# Side-chain requirements of a nanobody against a DUF2867 protein

An exposed β-sheet poses a particular chemical problem: a binder must displace water from a mixture of apolar and polar side chains without leaving buried polar groups unpaired. The site considered here, on a DUF2867 domain-containing protein from Actinomycetes, combined such strands with neighbouring loops and the N-terminal segment.

Target sequence: MADPDYTDLFILPTDATSAGTPHQWARAALDDVAGRAGQFIWRVLLGLRLSSRRSPTHIAGWPIVGSGENWLVLQARSWMLTGNLVIYVDATQCALATVIRYDRRIAEPIWNTLSAKHRSLAPALLRDAWAVVHH

Starting nanobody (VHH, 121 residues): EVQLVESGGGLVQAGGSLRLSCAASGRNNLILAMGWFRQAPGKERTFVARIKMFEDGTYYADSVKGRFTISRDNAKNTVYLQMNSLKPEDTAIYYCAANVLREDSKRPPYWGQGTQVTVSS

Co-folded model of the target and the binder:
């Protein structure tokens, strides 16, 4: 994450009564909303090495590599890139950042193809995750 | 717009300690790293310390290693610089800086107004 090749950030404004933890938001977004389509993109199209079993140290197969009261970092590696997902939650917002390092040159054109779709879907992902967290 | 507000500067005797704080505020951003630079009278601004907000990583200028400690509180978007064993040569204006991710993909370095630290012998 120190020297990323690609970054984006999406923010859903929330009110002061937002009750979710970053873990709850991550599960809602990645397990409930992204679901099997997300797993296909991550495992098959990007080749990310994700756990196949649920675990308290993983969300949607992504290893948790850092956390605090209002933030969470997920990191997974493939043969060509390292992907980081940062979830940050406070009284006014839920933020999702995607931070990627290309470990091989081929990763850039592959991610360029997929990232436009990712950027088009991320706002709805956050809105739908909000509904899950507060349902 | 990200705003950085430093505090904790002042006058201290050599050998003493000070703790600087820098709080970041603003919407529609995520702060990836924060740090401190300093500028002594008549000299260029120089690096002091940096911390990564969402991964392990602290870095110090050689002149402050072992004496200064940078730490963070991600919940408050705040970093701290604990300055121990202060020397007259540490006298400078200390500036907070941040590496900020924004939705619009602009990434200028952001700077605070600075806080004066004066170490008397």
């Amino acid at each position: 994450m120190a020297d990323p090749d690609y970054t984006d950030l999406f923010i859903l404004p929330t009110d002061a009564t937002s009750a979710g933890t970053p873990h709850q938001w991550a599960r809602a977004a990645l397990d409930d909303v992204a679901g099997r389509a997300g797993q296909f993109i991550w495992r098959v199209l990007l080749g990310l090495r994700l756990s196949s079993r649920r675990s308290p140290t993983h969300i949607a197969g992504w290893p948790i590599v850092g956390s605090g009261e209002n933030w969470l970092v997920l990191q997974a590696r493939s043969w060509m890139l390292t992907g980081n997902l940062v979830i940050y939650v406070d009284a006014t917002q839920c933020a999702l950042a995607t931070v990627i390092r290309y470990d091989r040159r081929i990763a850039e054109p592959i991610w360029n193809t997929l990232s436009a779709k990712h950027r088009s879907l991320a706002p709805a992902l956050l809105r739908d995750a909000w509904a899950v967290v507060h349902h | 717009e990200v705003q950085l507000v430093e505090s904790g500067g002042g006058l201290v005797q050599a050998g003493g300690s000070l703790r600087l704080s820098c709080a970041a505020s603003g919407r529609n951003n995520l702060i990836l790293a924060m740090g401190w630079f300093r500028q002594a009278p008549g000299k260029e601004r120089t690096f002091v310390a940096r911390i990564k907000m969402f991964e392990d990583g602290t870095y110090y200028a050689d002149s402050v290693k072992g004496r200064f400690t940078i730490s963070r509180d991600n919940a408050k978007n705040t970093v701290y610089l604990q300055m121990n064993s202060l020397k007259p040569e540490d006298t400078a204006i200390y500036y907070c800086a941040a590496n900020v991710l924004r939705e619009d993909s602009k990434r200028p370095p952001y700077w605070g107004q600075g806080t004066q630290v004066t170490v008397s012998s």

All structures and binding outcomes below were computed, and none was measured experimentally. Numbering is sequential along each chain and follows no antibody scheme. At each step, a script applied substitutions to the working design, the best nanobody up to that point.

## CDR2 and CDR3 against the strands

Step 1 introduced N29T+F54S. In CDR1, Asn29 had grazed target Leu9, Ile11 and Gln93, while Phe54 in CDR2 had rested on target Trp71, Val73 and Val86. The pair weakened predicted binding and was dropped. No reliable pose emerged, plausibly because a small, polar serine could not cover that apolar patch.

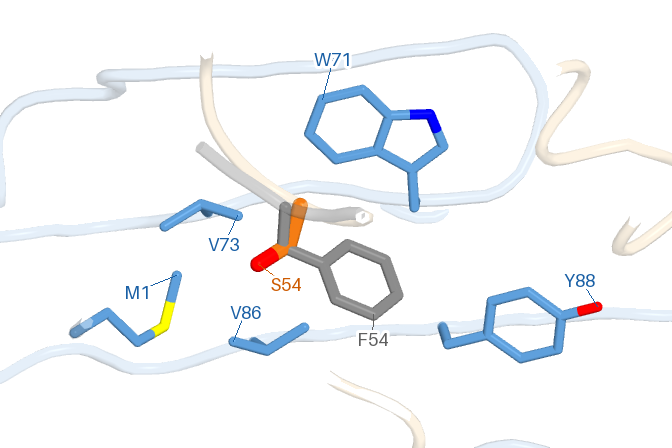
F54S overlaid on the earlier pose, with the old side chain gray, the new one orange and target residues, including Trp71, Val73 and Val86, blue. Only one of the repeated predictions is pictured each time, with dashes for its possible hydrogen bonds; a bond that most other predictions lack is treated as absent in the text.

Step 2 combined K52Y+L101S+R102Y+R107N. Leu101 in CDR3 had lain against target Thr7 and Leu9, whereas Lys52, Arg102 and Arg107 had only brushed target Ala2, Leu9 and Thr7, respectively. According to the prediction, the variant bound worse than the working design. It could not be placed with confidence. Loss of the leucine's packing was a likely contributor, although the substitutions were not separated.

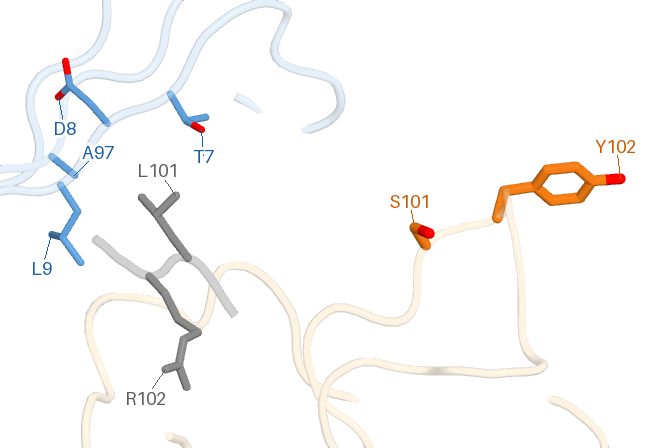
L101S+R102Y overlaid on the earlier pose, near target Thr7, Asp8 and Leu9.

Step 3, L101G+E103D, altered the same leucine along with Glu103, which had contacted target Leu9 and Ile11 and hydrogen-bonded to the Ile11 backbone. The working design was expected to remain the better binder. The variant's pose was uncertain; glycine may have both removed apolar contact and loosened CDR3.

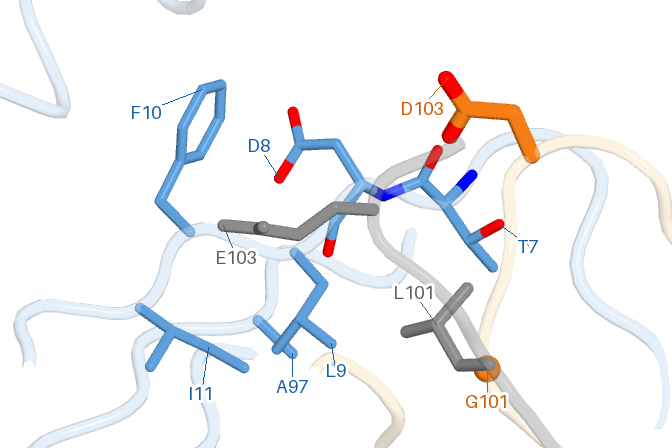
L101G+E103D overlaid on the earlier pose, along target Thr7 to Ile11.

Step 4, R102K+E103S, replaced Arg102, at the fringe of target Leu9, and the hydrogen-bonding Glu103. The pair had essentially no effect on predicted binding and was not kept. Lys102 still grazed target Leu9, and Ser103 made no lasting contact. The glutamate's interactions thus appeared dispensable, which pointed to L101G as the likelier cause of the preceding loss.

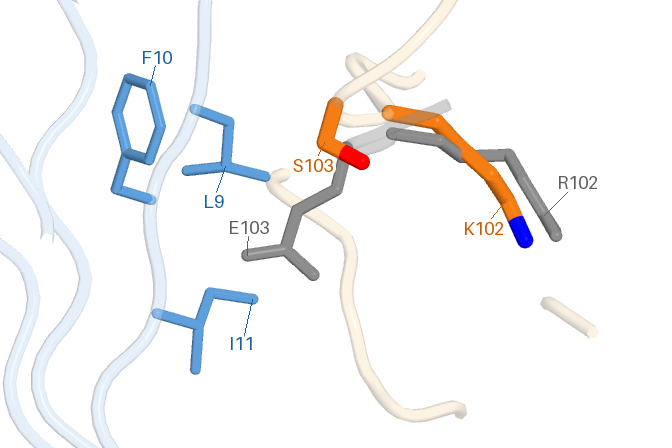
R102K+E103S beside target Leu9, Phe10 and Ile11.

Step 5 applied N28M+E55H+L101R+R102Y. Asn28 had skimmed target Leu9, Ile11 and Gln93, Glu55 had leaned on target Met1, and Leu101 and Arg102 had met the strand bearing target Leu9. In the prediction, this variant bound worse than the working design. No dependable pose was found. A charged arginine may have been a poor substitute for leucine on this partly apolar surface.

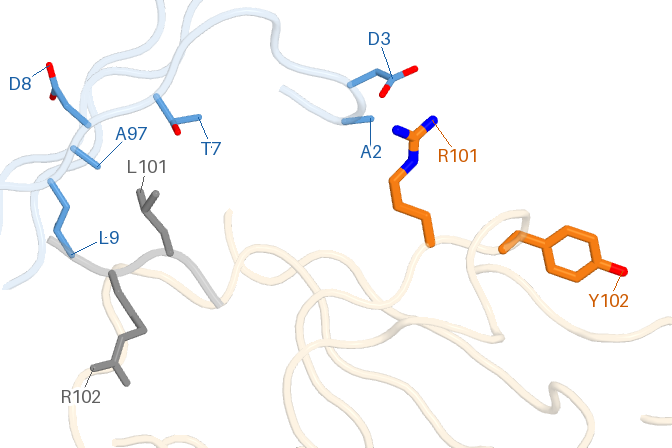
L101R+R102Y overlaid on the earlier pose, near target Thr7, Asp8 and Leu9.

## CDR2 and the target's N-terminus

Step 6 introduced E55L+D56P into CDR2, where Glu55 had contacted target Met1 and Asp56 had lacked a steady partner. The variant was predicted to outperform the working design by a wide margin, and replaced it. Leu55 settled against target Asn84, and Phe54 gained contact with target Tyr88. Leucine probably suited the rim of the apolar patch better than a carboxylate, while proline may have stiffened the loop. Neither substitution could be credited alone.

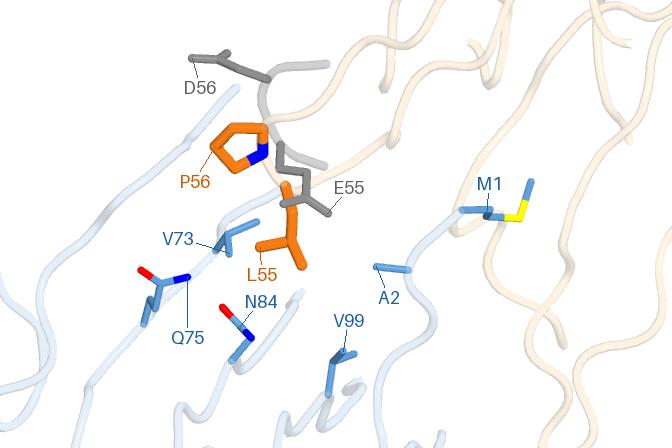
E55L+D56P near target Met1, Val73, Gln75 and Asn84.

Step 7 added R27Q+N28Q+R50Y+R102Y to this new background. Arg50 had rested on target Met1. The other contacts had been marginal: Arg27 with target Thr92, Asn28 with target Leu9, Ile11 and Gln93, and Arg102 with target Leu9. The set greatly weakened predicted binding and left the pose unresolved. A rigid ring at binder position 50 may have fitted poorly beside the target's N-terminus, but the contacts did not single out a cause.

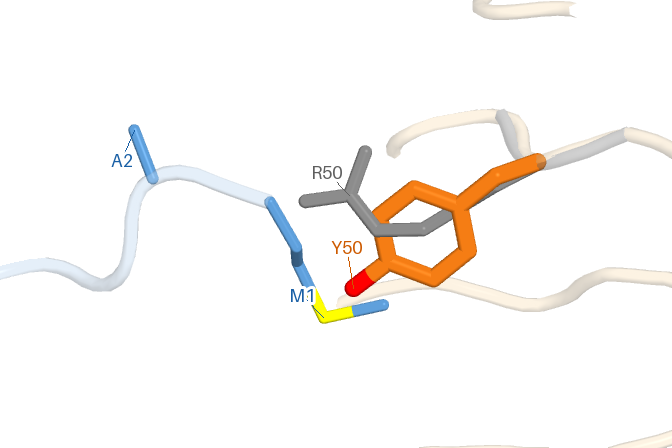
R50Y overlaid on the earlier pose, beside target Met1 and Ala2.

## The sheet face and the Thr7 strand

Step 8 comprised R27Q+L30T+N99Y+S105N. Leu30 had bridged target Leu9, Val86 and Tyr88, and Ser105 had hydrogen-bonded to the backbone of target Thr7. Arg27 had grazed target Thr92, and Asn99 had made no stable contact. According to the prediction, the variant bound far worse than the working design. It had no reliable pose, perhaps because the shorter, more polar threonine could not span the leucine's partners.

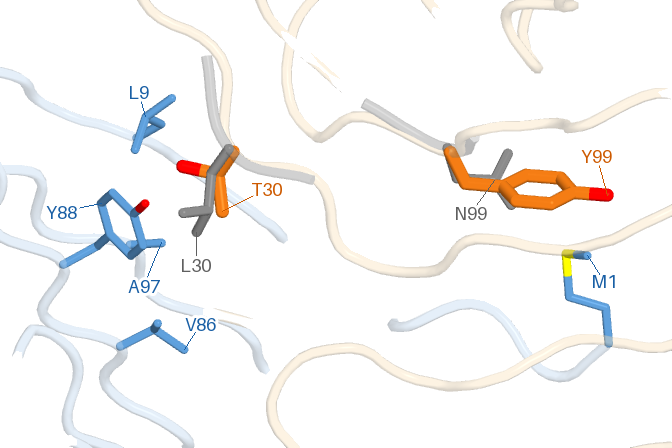
L30T+N99Y overlaid on the earlier pose, near target Leu9, Val86 and Tyr88.

Step 9 made L32H+F54N+R102I+R107H. Phe54 had covered target Trp71, Val73, Val86 and Tyr88, and Arg107 had lain on target Thr7 while hydrogen-bonding to the backbone of target Pro4. Leu32 and Arg102 had brushed target Thr7 and Leu9, respectively. The working design was expected to remain much the better binder. The variant could not be placed securely, consistent with a polar amide suiting the apolar patch poorly, although loss of Arg107 may also have mattered.

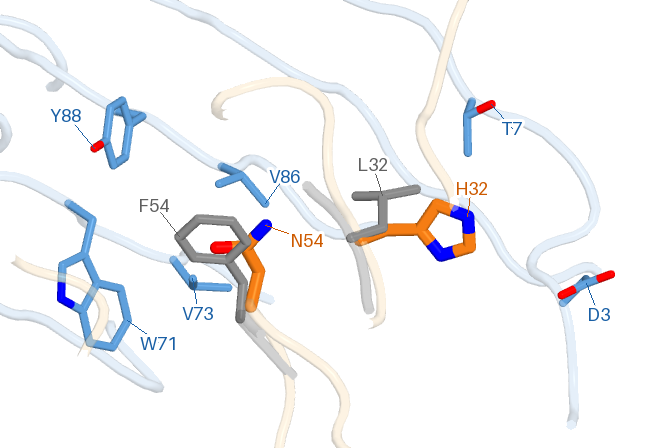
L32H+F54N overlaid on the earlier pose, near target Thr7, Trp71 and Tyr88.

Step 10, R50M+F54L+R102I+R107H, again replaced Phe54, Arg102 and Arg107, now together with Arg50, the neighbour of target Met1. These substitutions sharply weakened predicted binding, and no convincing pose remained. Leucine preserved apolar character at position 54, so the ring's size and flatness may have counted too, but the simultaneous removal of three arginines obscured that inference.

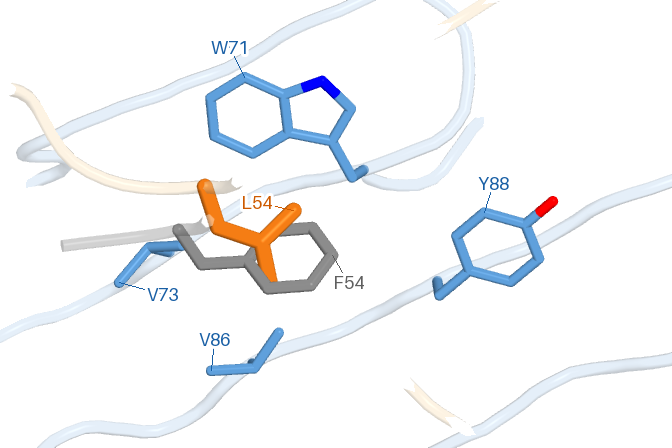
F54L beside target Trp71, Val73, Val86 and Tyr88.

Step 11 introduced N28L+L101W+R102M+E103I. Leu101 had sat on target Thr7 and Leu9, Glu103 had engaged target Leu9 and Ile11, and Asn28 and Arg102 had made only glancing contacts nearby. The variant was predicted to bind far worse than the working design. Its pose shifted: Trp101 packed against target Thr7 but not Leu9, Ile103 reached target Phe10, and Phe54 lost target Val73. Binder Leu28 and Met102 stayed peripheral. The bulky indole may have displaced the nanobody, suggesting that added hydrophobicity did not compensate for poor fit.

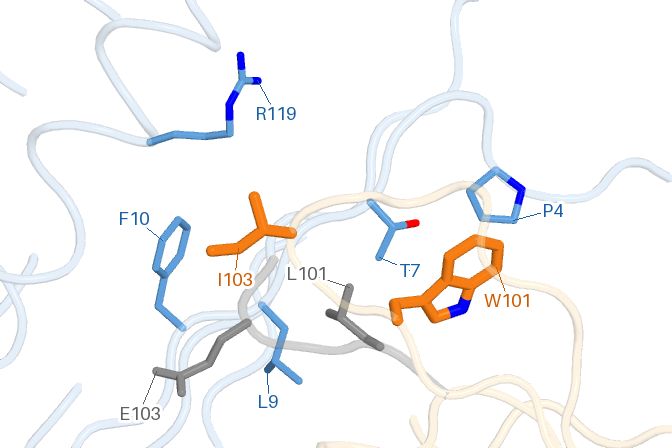
L101W+E103I near target Thr7, Leu9 and Phe10, with the old binder overlaid on the new pose.

Step 12, N99F+L101T, changed the unengaged Asn99 and the leucine lying on target Thr7 and Leu9. The working design was expected to stay well ahead as a binder. The variant lacked a trustworthy pose. Threonine probably reproduced little of the leucine's packing, and the new phenylalanine may also have disturbed CDR3.

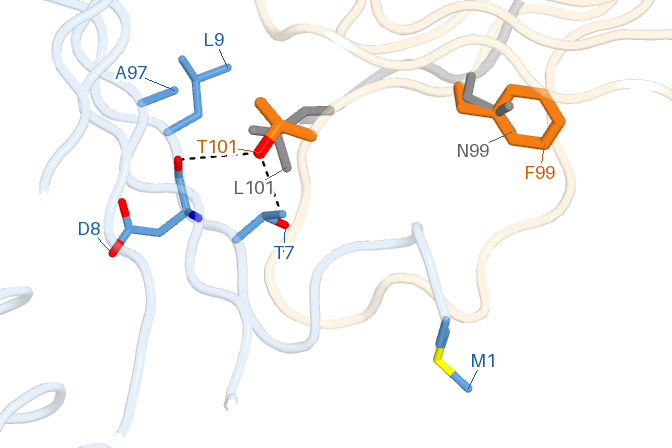
N99F+L101T near target Met1, Thr7 and Leu9.

Step 13 combined R27L+K52L+F54Y+N99Y. Phe54 had occupied the patch around target Trp71, Arg27 and Lys52 had skimmed target Thr92 and Ala2, respectively, and Asn99 had no steady partner. The combination strongly weakened predicted binding, with no clear pose. Tyrosine kept the ring but added a hydroxyl that may have been costly to bury; the other substitutions could equally have contributed.

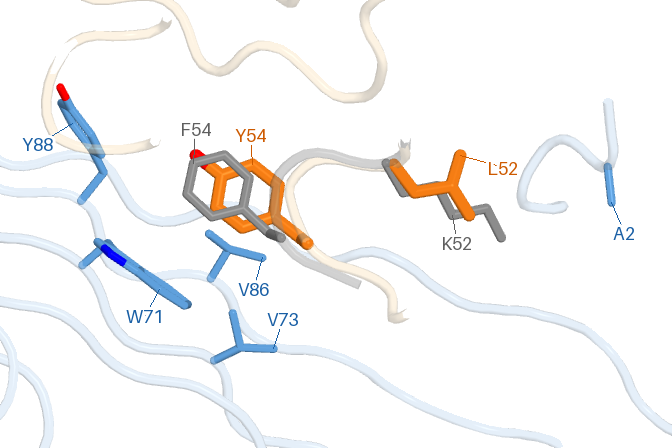
K52L+F54Y overlaid on the earlier pose, near target Ala2, Trp71 and Val86.

Step 14, F54I+R102S, removed the same ring from its patch, along with the arginine bordering target Leu9. According to the prediction, the variant bound far worse than the working design. Its placement was uncertain. Because Arg102 had made so little contact, the simplest reading was that β-branched isoleucine could not replace a flat aromatic surface.

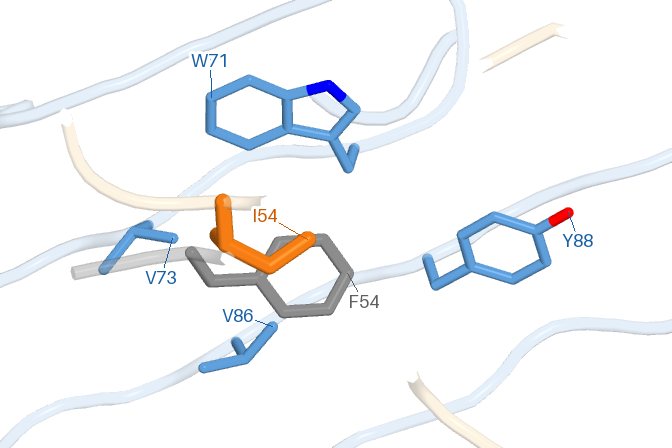
F54I beside target Trp71, Val73, Val86 and Tyr88.

## CDR1 and CDR3 at the margins of the site

Step 15 applied N28R+I31P+P108E+P109T. Asn28 had lightly touched target Leu9, Ile11 and Gln93, whereas Ile31, Pro108 and Pro109 had made no persistent contact. The variant was predicted to outperform the working design and was carried forward. Arg28 lay against target Ile11 and formed a backbone hydrogen bond with target Gln93. Ser105 gained packing on target Asp8, while Glu103 lost its packing on target Leu9 and its hydrogen bond to target Ile11. The arginine's longer reach offered one explanation, but moving prolines into and out of the loops may also have reshaped them.

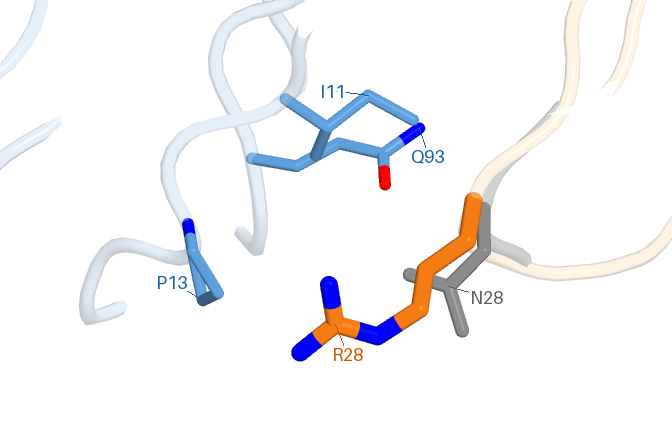
N28R beside target Ile11, Pro13 and Gln93.

Step 16 made S105A+R107K. Ser105 had contacted target Asp8, and Arg107 had lain across target Pro4 and Thr7, hydrogen-bonding to the Pro4 backbone. The pair greatly weakened predicted binding and was discarded. No reliable pose survived these conservative substitutions, suggesting that the serine hydroxyl, the arginine's guanidinium group or both helped to secure CDR3.

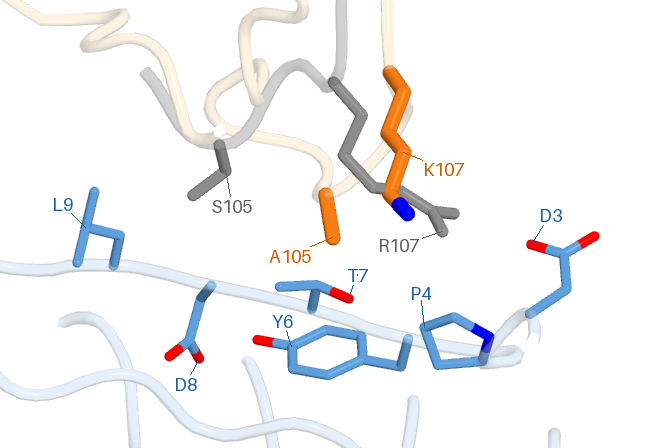
S105A+R107K near target Pro4, Thr7 and Asp8.

## The interface as a whole

The best design overall came from step 15 and carried N28R+I31P+E55L+D56P+P108E+P109T. It was predicted to bind far better than the starting nanobody, with moderate confidence in the modelled interface.

Final sequence: EVQLVESGGGLVQAGGSLRLSCAASGRRNLPLAMGWFRQAPGKERTFVARIKMFLPGTYYADSVKGRFTISRDNAKNTVYLQMNSLKPEDTAIYYCAANVLREDSKRETYWGQGTQVTVSS

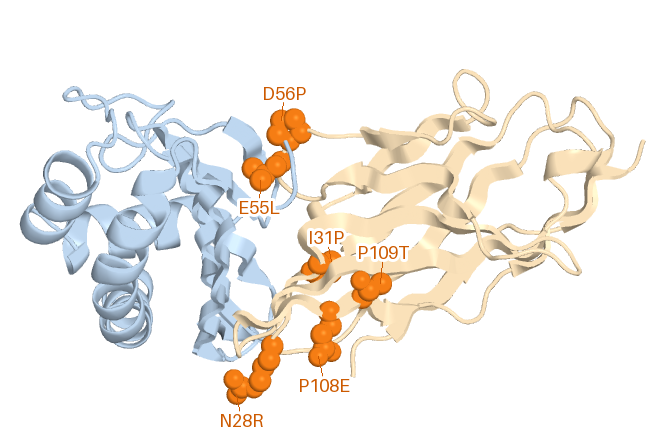
The final complex, with the target pale blue, the binder pale orange and side chains that differ from the start shown as orange spheres.

The predictions favored a closely fitted apolar core on the sheet. Binder Phe54 covered target Trp71, Val73, Val86 and Tyr88; binder Leu30 bridged target Leu9, Val86 and Tyr88; and binder Leu101 lay along target Thr7 to Leu9. Every variant that altered one of these positions fared worse, although each also carried other substitutions.

Polar contacts surrounded this core. Binder Lys52 and Tyr59 hydrogen-bonded to the backbone of target Met1, Ser105 met target Asp8, and Arg107 held target Pro4 and Thr7. The framework also took part, with Asn74 against target Trp71, and Ala75 and Asn77 hydrogen-bonded to target Tyr88. Predicted gains came at the margins, in variants that placed Leu55 by target Asn84 and Arg28 by target Ile11 and Gln93, each with a new proline nearby.

For this target, the predictions therefore favored a binder with an unsubstituted phenyl ring at 54, leucines at 30 and 101, serine at 105 and arginine at 107, supplemented by a leucine–proline pair at 55 and 56 and a long arginine side chain at 28. The contacts of binder Glu103 appeared expendable. The substitutions to avoid, on this computed evidence, were those that made the core smaller, more polar or substantially bulkier.